# Mutating a minibinder against a Pseudomonas peptidoglycan recognition family protein

The target is a Pseudomonas protein containing a peptidoglycan recognition protein family domain, and the sequence shown may be only that domain. Its site combines two helices, an exposed strand and nearby loops.

Target sequence: MVMDWDYTMIALHHAGRSHSCAPGAEKMQEVQKSHLSQKYDDIGYHYGIDCTGQIFEGRDIRLQGSSVLKFNTGLIGIVLLDNLTTPDEGGDWVAKGRVALDSIGYSTTSVIPAAQIVALMHLIKSLKSVFVIKHFGGHREYPGQASEGKICPGNIGMELVRNLRTKTQLLPPPAPQE

Starting binder, 63 residues: MEFENVNLDEEEYEKKMKKIKESDSPDKKKNIKALKLLYHLFKFAKEDGKPTDVAFYPSSVYR

This is the structural model for those sequences.
Amino acid sequence: MVMDWDYTMIALHHAGRSHSCAPGAEKMQEVQKSHLSQKYDDIGYHYGIDCTGQIFEGRDIRLQGSSVLKFNTGLIGIVLLDNLTTPDEGGDWVAKGRVALDSIGYSTTSVIPAAQIVALMHLIKSLKSVFVIKHFGGHREYPGQASEGKICPGNIGMELVRNLRTKTQLLPPPAPQE
Amino acid sequence: MEFENVNLDEEEYEKKMKKIKESDSPDKKKNIKALKLLYHLFKFAKEDGKPTDVAFYPSSVYR
């Protein structure tokens, strides 16, 4: 018997090194180009949400995503089109600059725009109304991801994940590896 | 990829849903769920008094 796909899990991602609110369509195009260069068939995320709360279709929801290595079956990938790391997480020049500024009393912590959070909640509610969604987690929470060094969706993204998991009454990802 | 904004009211939803349900596509069940998802997204945003501004590929099944 041919079985329909069925989604049970949502993974939240972030996409960028920049904390700027650049146009979401351009950010989605950049992500798609990057993923195509990595031999993906299309952008790996199913949806993107920009800082104004506009929702963008990525990979067709009828197709399996490519957002969590070795754990994509039954999983919907949603990317927030912003850098959601804290100053101390990245290994790049921007992250090192943020740590230096933070150490002398300048805050570089991003605030996730309310419109982006509202849009994400609308998307999660819609997904729950159509699929039997049981799990909501950050990319790094899914099995094998943290042990391979994934920090996506950053500490700021993870705070949002934990908050929204409570509000949506969803479970964390299946047991993360230790 | 090029995006265009999509709006889906109840009348258009019912017309598209009927067309999908009458089709012989092997993807019928997926298409039903995909269309339901789009409708619910617009419905929830409208109920909150905020315009839904969702951008899609022209080739999306939603169109």

The binder's second helix lies against target His122 to Val130, its short strand pairs with target Ile55 and Glu57, and its N-terminus rests near target Met28. Nothing here was measured: all structures and outcomes are computed predictions.

Each mutant is built on the incumbent, the best design so far, and compared with it. Mutations carry forward only when the mutant becomes the incumbent.

## 1. Lysine 50 to isoleucine

What does a hydrophobic side chain do in this binder loop?

Prediction: A large gain, and this mutant becomes the incumbent. Lys50 only grazes target Val118, whereas Ile50 packs against Val118 and His122, probably covering this patch better than a charged chain can. Binder Leu41 also rearranges its contacts, and binder Lys36 reaches target Val130.

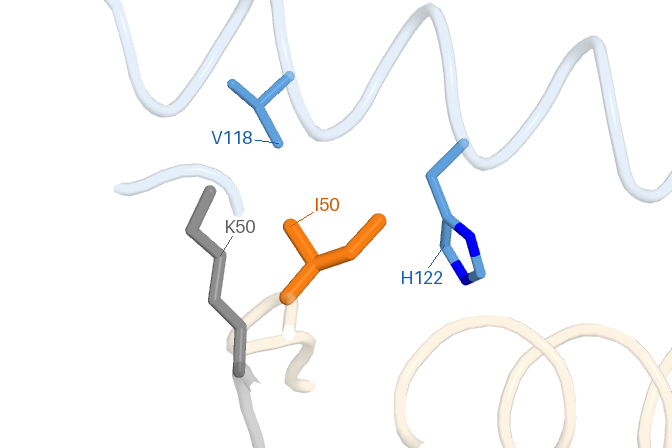
Binder lysine 50 (gray) to isoleucine (orange), with target Val118 and His122 in blue. Dashes in these pictures mark polar contacts in a single prediction; the discussion ignores those that don't recur across predictions.

## 2. Histidine 40 to methionine, phenylalanine 56 to leucine

How does the binder fare when two rings give way to flexible chains?

Prediction: It ranks higher, and both mutations join the incumbent. His40's hydrogen bond to target Ser129 gives way to glancing contacts from Met40, while Leu56 rests on target Glu57 as Phe56 does. Binder Tyr57 and Ser60 gain contacts with Glu57, which may help, but neither mutation can be credited alone.

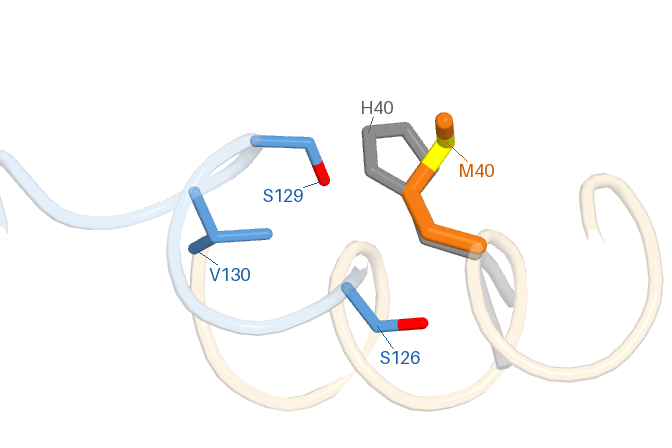
Histidine 40 to methionine, beside target Ser126, Ser129 and Val130.

## 3. Lysine 30 to serine

Does side-chain length matter at this helix position?

Prediction: The rank is about the same, so Lys30 stays. Both residues contact target Trp5 and Arg62, suggesting that lysine's length and charge are dispensable.

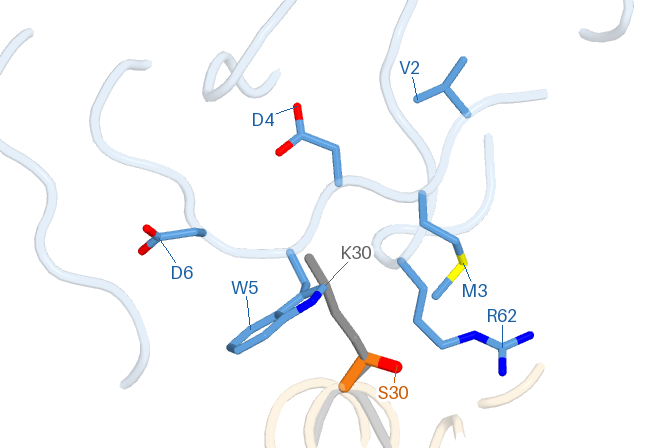
Lysine 30 to serine, near target Trp5, Asp6 and Arg62.

## 4. Tyrosine 62 to leucine

What follows from replacing this ring in the binder's tail?

Prediction: Little changes, and the incumbent stands. Tyr62 hydrogen-bonds to target Tyr47 and lies against Glu57 and Ile61, while Leu62 makes no lasting contact. The contacts do not explain why this costs so little.

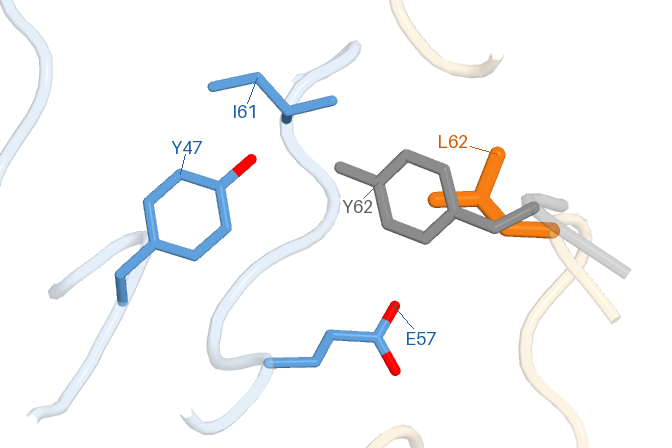
Tyrosine 62 to leucine, with target Tyr47, Glu57 and Ile61.

## 5. Lysine 33 to arginine

Does the kind of positive group matter at this helix position?

Prediction: The effect is neutral, and Lys33 remains. Arg33 keeps lysine's packing against target Val130 and Phe131, adding contact with Trp5, a salt bridge to Asp6 and a hydrogen bond to the Val130 backbone. Extra contacts need not raise the rank.

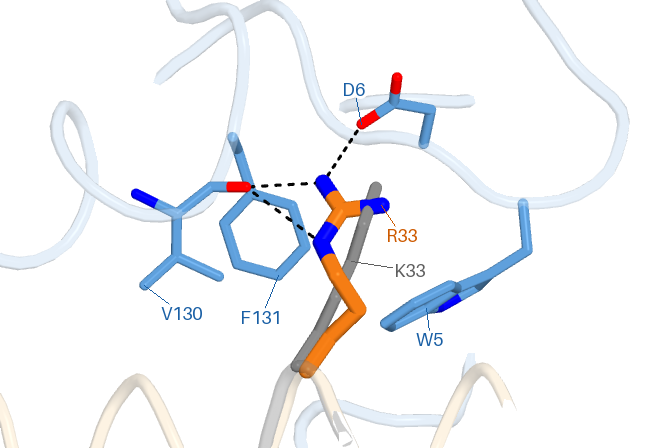
Lysine 33 to arginine, with target Trp5, Asp6, Val130 and Phe131.

## 6. Phenylalanine 44 to tryptophan

How does a larger ring fare between the binder and target helices?

Prediction: The mutant is predicted to bind far worse and is dropped. Both rings lie on target Lys125, Ser126 and Ser129, so the contacts offer no explanation. The wider indole may fit this surface poorly.

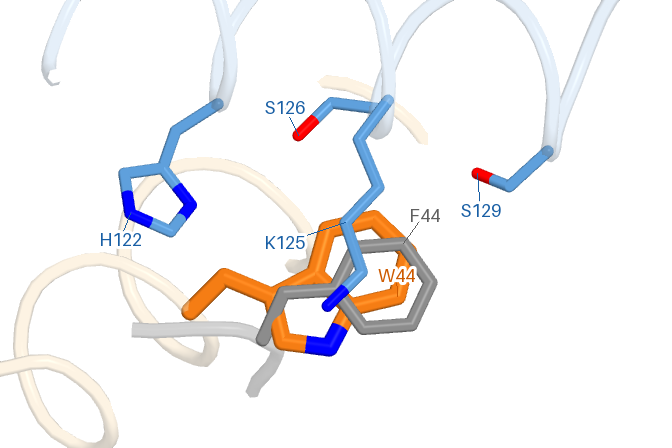
Phenylalanine 44 to tryptophan, with target His122, Lys125, Ser126 and Ser129.

## 7. Aspartate 27 to leucine, lysine 30 to tyrosine

What happens when two binder charges near target Arg62 are removed?

Prediction: A large loss, leaving the incumbent in place. The salt bridge from loop residue Asp27 to target Arg62 disappears, as does Lys30's packing against target Trp5 and Arg62, and neither replacement holds a contact. The binder shifts, and its Phe3 leaves the target. Either mutation could be responsible.

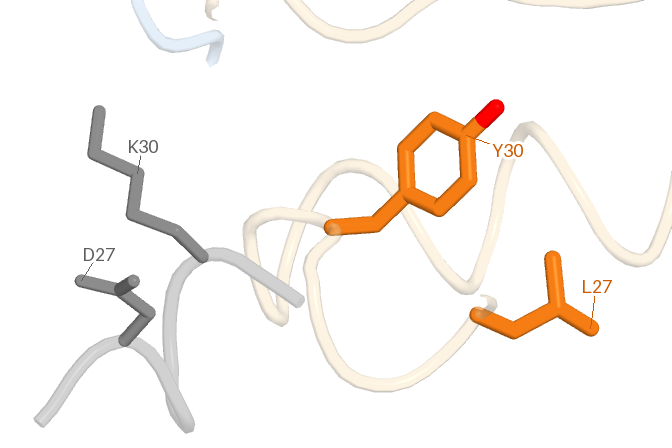
Aspartate 27 to leucine and lysine 30 to tyrosine, with the old binder laid onto the new pose.

## 8. Phenylalanine 44 to tyrosine

What does adding a hydroxyl to this ring do?

Prediction: The rank holds roughly level, and Phe44 is kept. Tyr44 covers the same target residues, Lys125, Ser126 and Ser129. Together with the tryptophan result, this suggests that a single ring fits better than a fused pair.

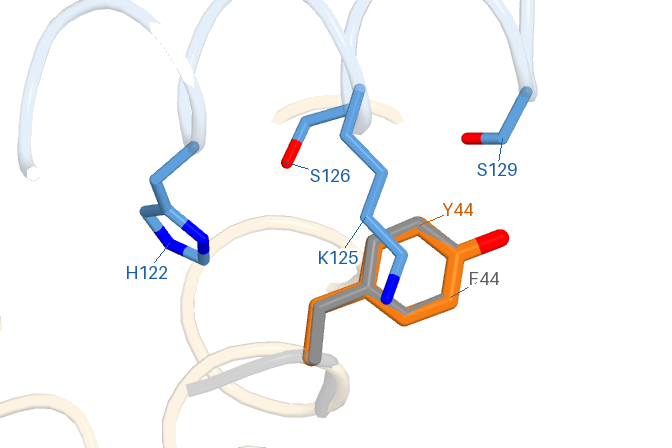
Phenylalanine 44 to tyrosine, with target His122, Lys125, Ser126 and Ser129.

## 9. Aspartate 27 to threonine, aspartate 48 to glutamate

What if one acidic residue turns neutral and another grows longer?

Prediction: The pair is computed to be unfavorable and is dropped. On the binder helix, Glu48 preserves the salt bridge to target Lys125, but Thr27 loses the one to target Arg62. Both mutants lacking Asp27 rank lower, which implicates that bridge without isolating it.

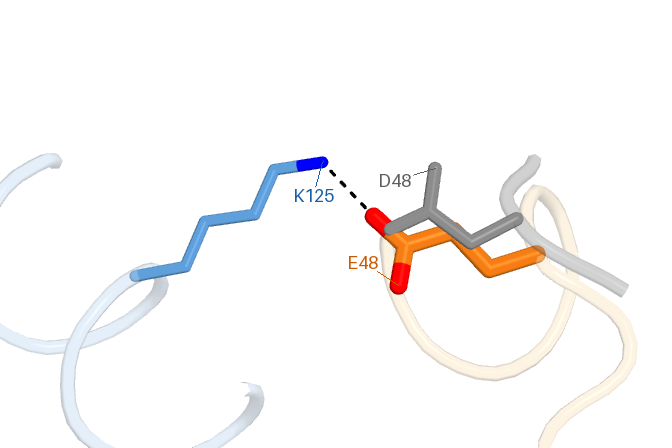
Aspartate 48 to glutamate, beside target Lys125.

## 10. Serine 59 to threonine

Does an extra methyl group in the binder's tail register?

Prediction: There is no appreciable change, so Ser59 stays. Neither residue touches the target consistently, which probably accounts for the tie.

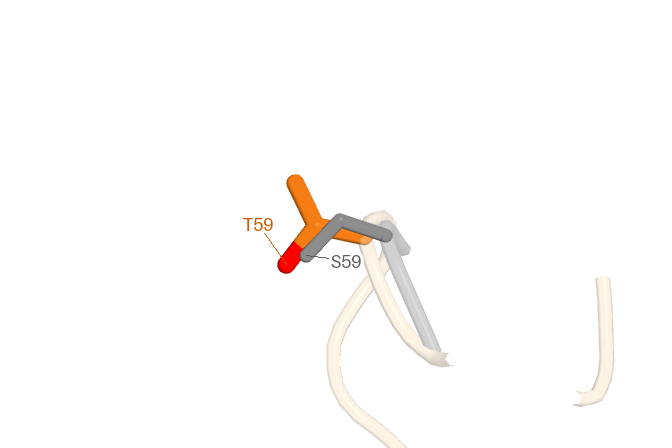
Serine 59 to threonine, with no target residue close enough to draw.

## 11. Methionine 1 to tryptophan

How does the binder's N-terminus respond to an aromatic residue?

Prediction: The effect is negative, and Met1 remains. Trp1 retains the packing against target Gln32 and adds a backbone hydrogen bond to Gln29. These contacts leave the predicted loss unexplained, though flexible methionine may settle here more easily.

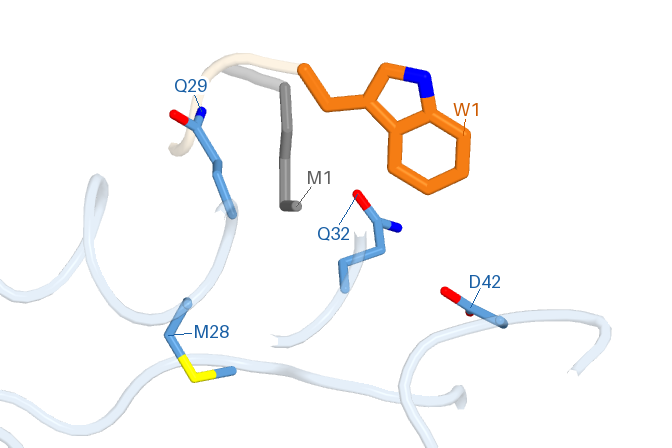
Methionine 1 to tryptophan, near target Met28, Gln29, Gln32 and Asp42.

## 12. Alanine 45 to threonine, aspartate 53 to leucine

What comes of changing the binder's helix and strand together?

Prediction: The mutant ranks far lower and is dropped. Ala45 brushes target His122, whereas Thr45 brushes Ile55. Leu53 keeps aspartate's contacts and adds target Phe56 and Glu57, but the binder shifts and its Asn5 and Leu41 lose hydrogen bonds to the target. Branched threonine may suit the helix poorly, although the two effects cannot be separated.

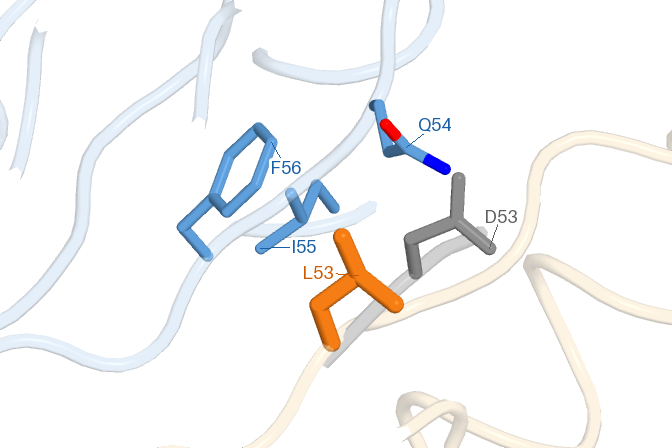
Aspartate 53 to leucine, with target Gln54, Ile55 and Phe56 and the old binder laid onto the new pose.

## 13. Aspartate 53 to tyrosine

How does an aromatic residue fare on the binder's strand?

Prediction: It roughly ties with the incumbent, which keeps Asp53. Both residues lean on target Gln54 and pair with Ile55 through the backbone, a bond that needs no particular side chain.

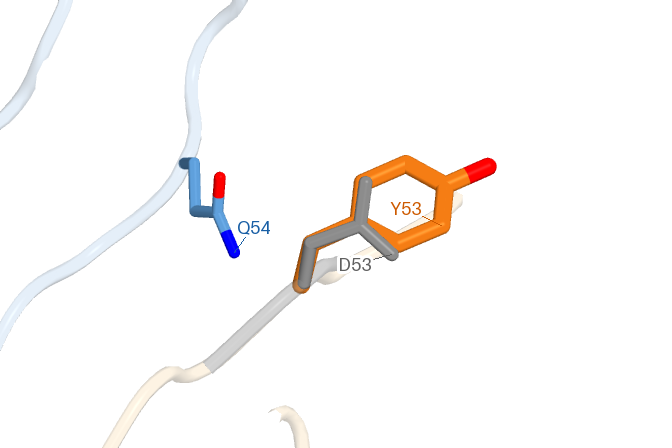
Aspartate 53 to tyrosine, beside target Gln54.

## 14. Tyrosine 57 to arginine

What does a positive charge do just past the binder's strand?

Prediction: The mutant is predicted to bind better and becomes the incumbent. Arg57 keeps tyrosine's packing and backbone hydrogen bond with target Glu57, adding a salt bridge to Asp42 and a hydrogen bond to the Gly58 backbone. Matching this acidic patch plausibly outweighs binder Ser60's lost bond to target Glu57.

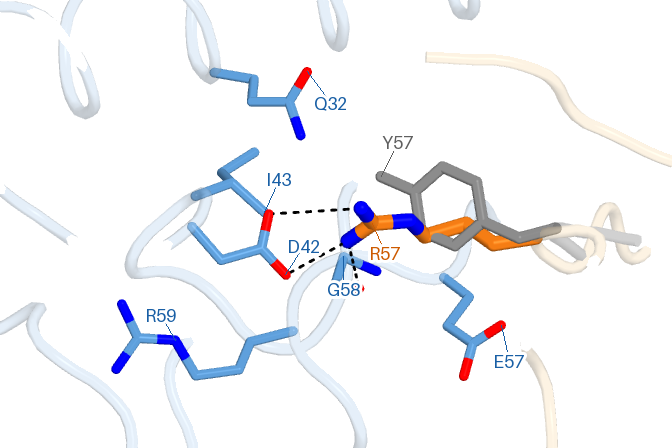
Tyrosine 57 to arginine, with target Asp42, Glu57 and Gly58.

## 15. Aspartate 53 to glutamate

Does a longer acidic side chain on the strand matter?

Prediction: The rank is essentially unchanged, and Asp53 stays. The contacts with target Gln54 and Ile55 persist. Tolerance of both glutamate and tyrosine points toward Thr45 as the trouble in mutant 12, though Leu53 is never tested alone.

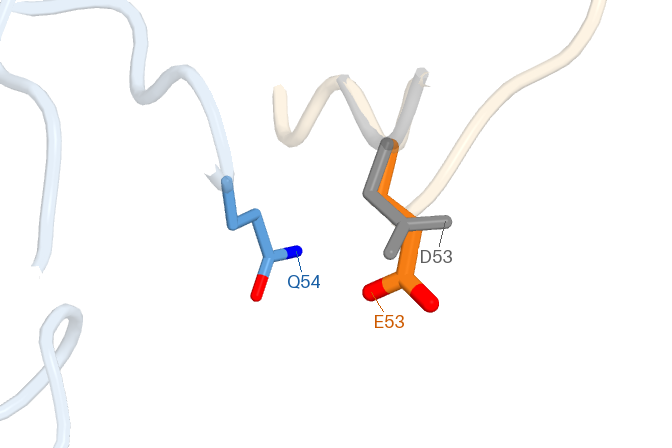
Aspartate 53 to glutamate, beside target Gln54.

## What this target wants

The best design is mutant 14, which ranks far higher than the start and has a confidently predicted interface. It carries histidine 40 to methionine, lysine 50 to isoleucine, phenylalanine 56 to leucine and tyrosine 57 to arginine.

Final binder: MEFENVNLDEEEYEKKMKKIKESDSPDKKKNIKALKLLYMLFKFAKEDGIPTDVALRPSSVYR

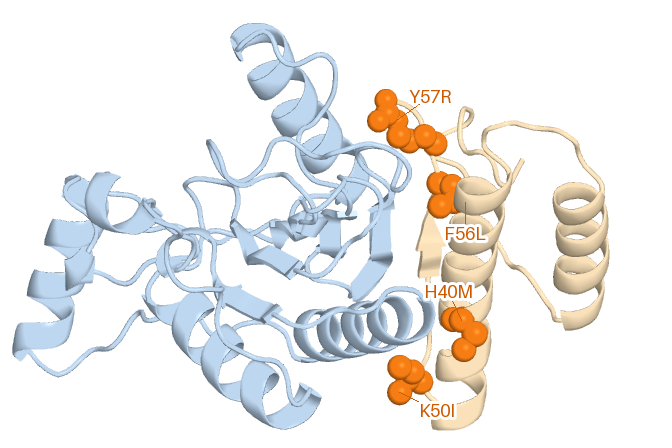
The final complex, with the target pale blue, the binder pale orange and the side chains that differ from the start as orange spheres.

The predictions favor a hydrophobic residue at binder position 50, against target Val118 and His122, and arginine at 57, reaching target Asp42. They also favor a single aromatic ring at binder position 44, and Met40 with Leu56 as a pair.

Binder Phe3, Leu37 and Leu41 supply further nonpolar packing, and Ala55 pairs with the target strand, though none is varied here. Binder positions 30, 33, 53, 59 and 62 each tolerate the single mutations tried.

The predictions argue against tryptophan at binder positions 1 and 44. Less certainly, because the evidence comes from paired mutations, they favor keeping a small residue at binder position 45 and an acidic one at 27, facing target Arg62.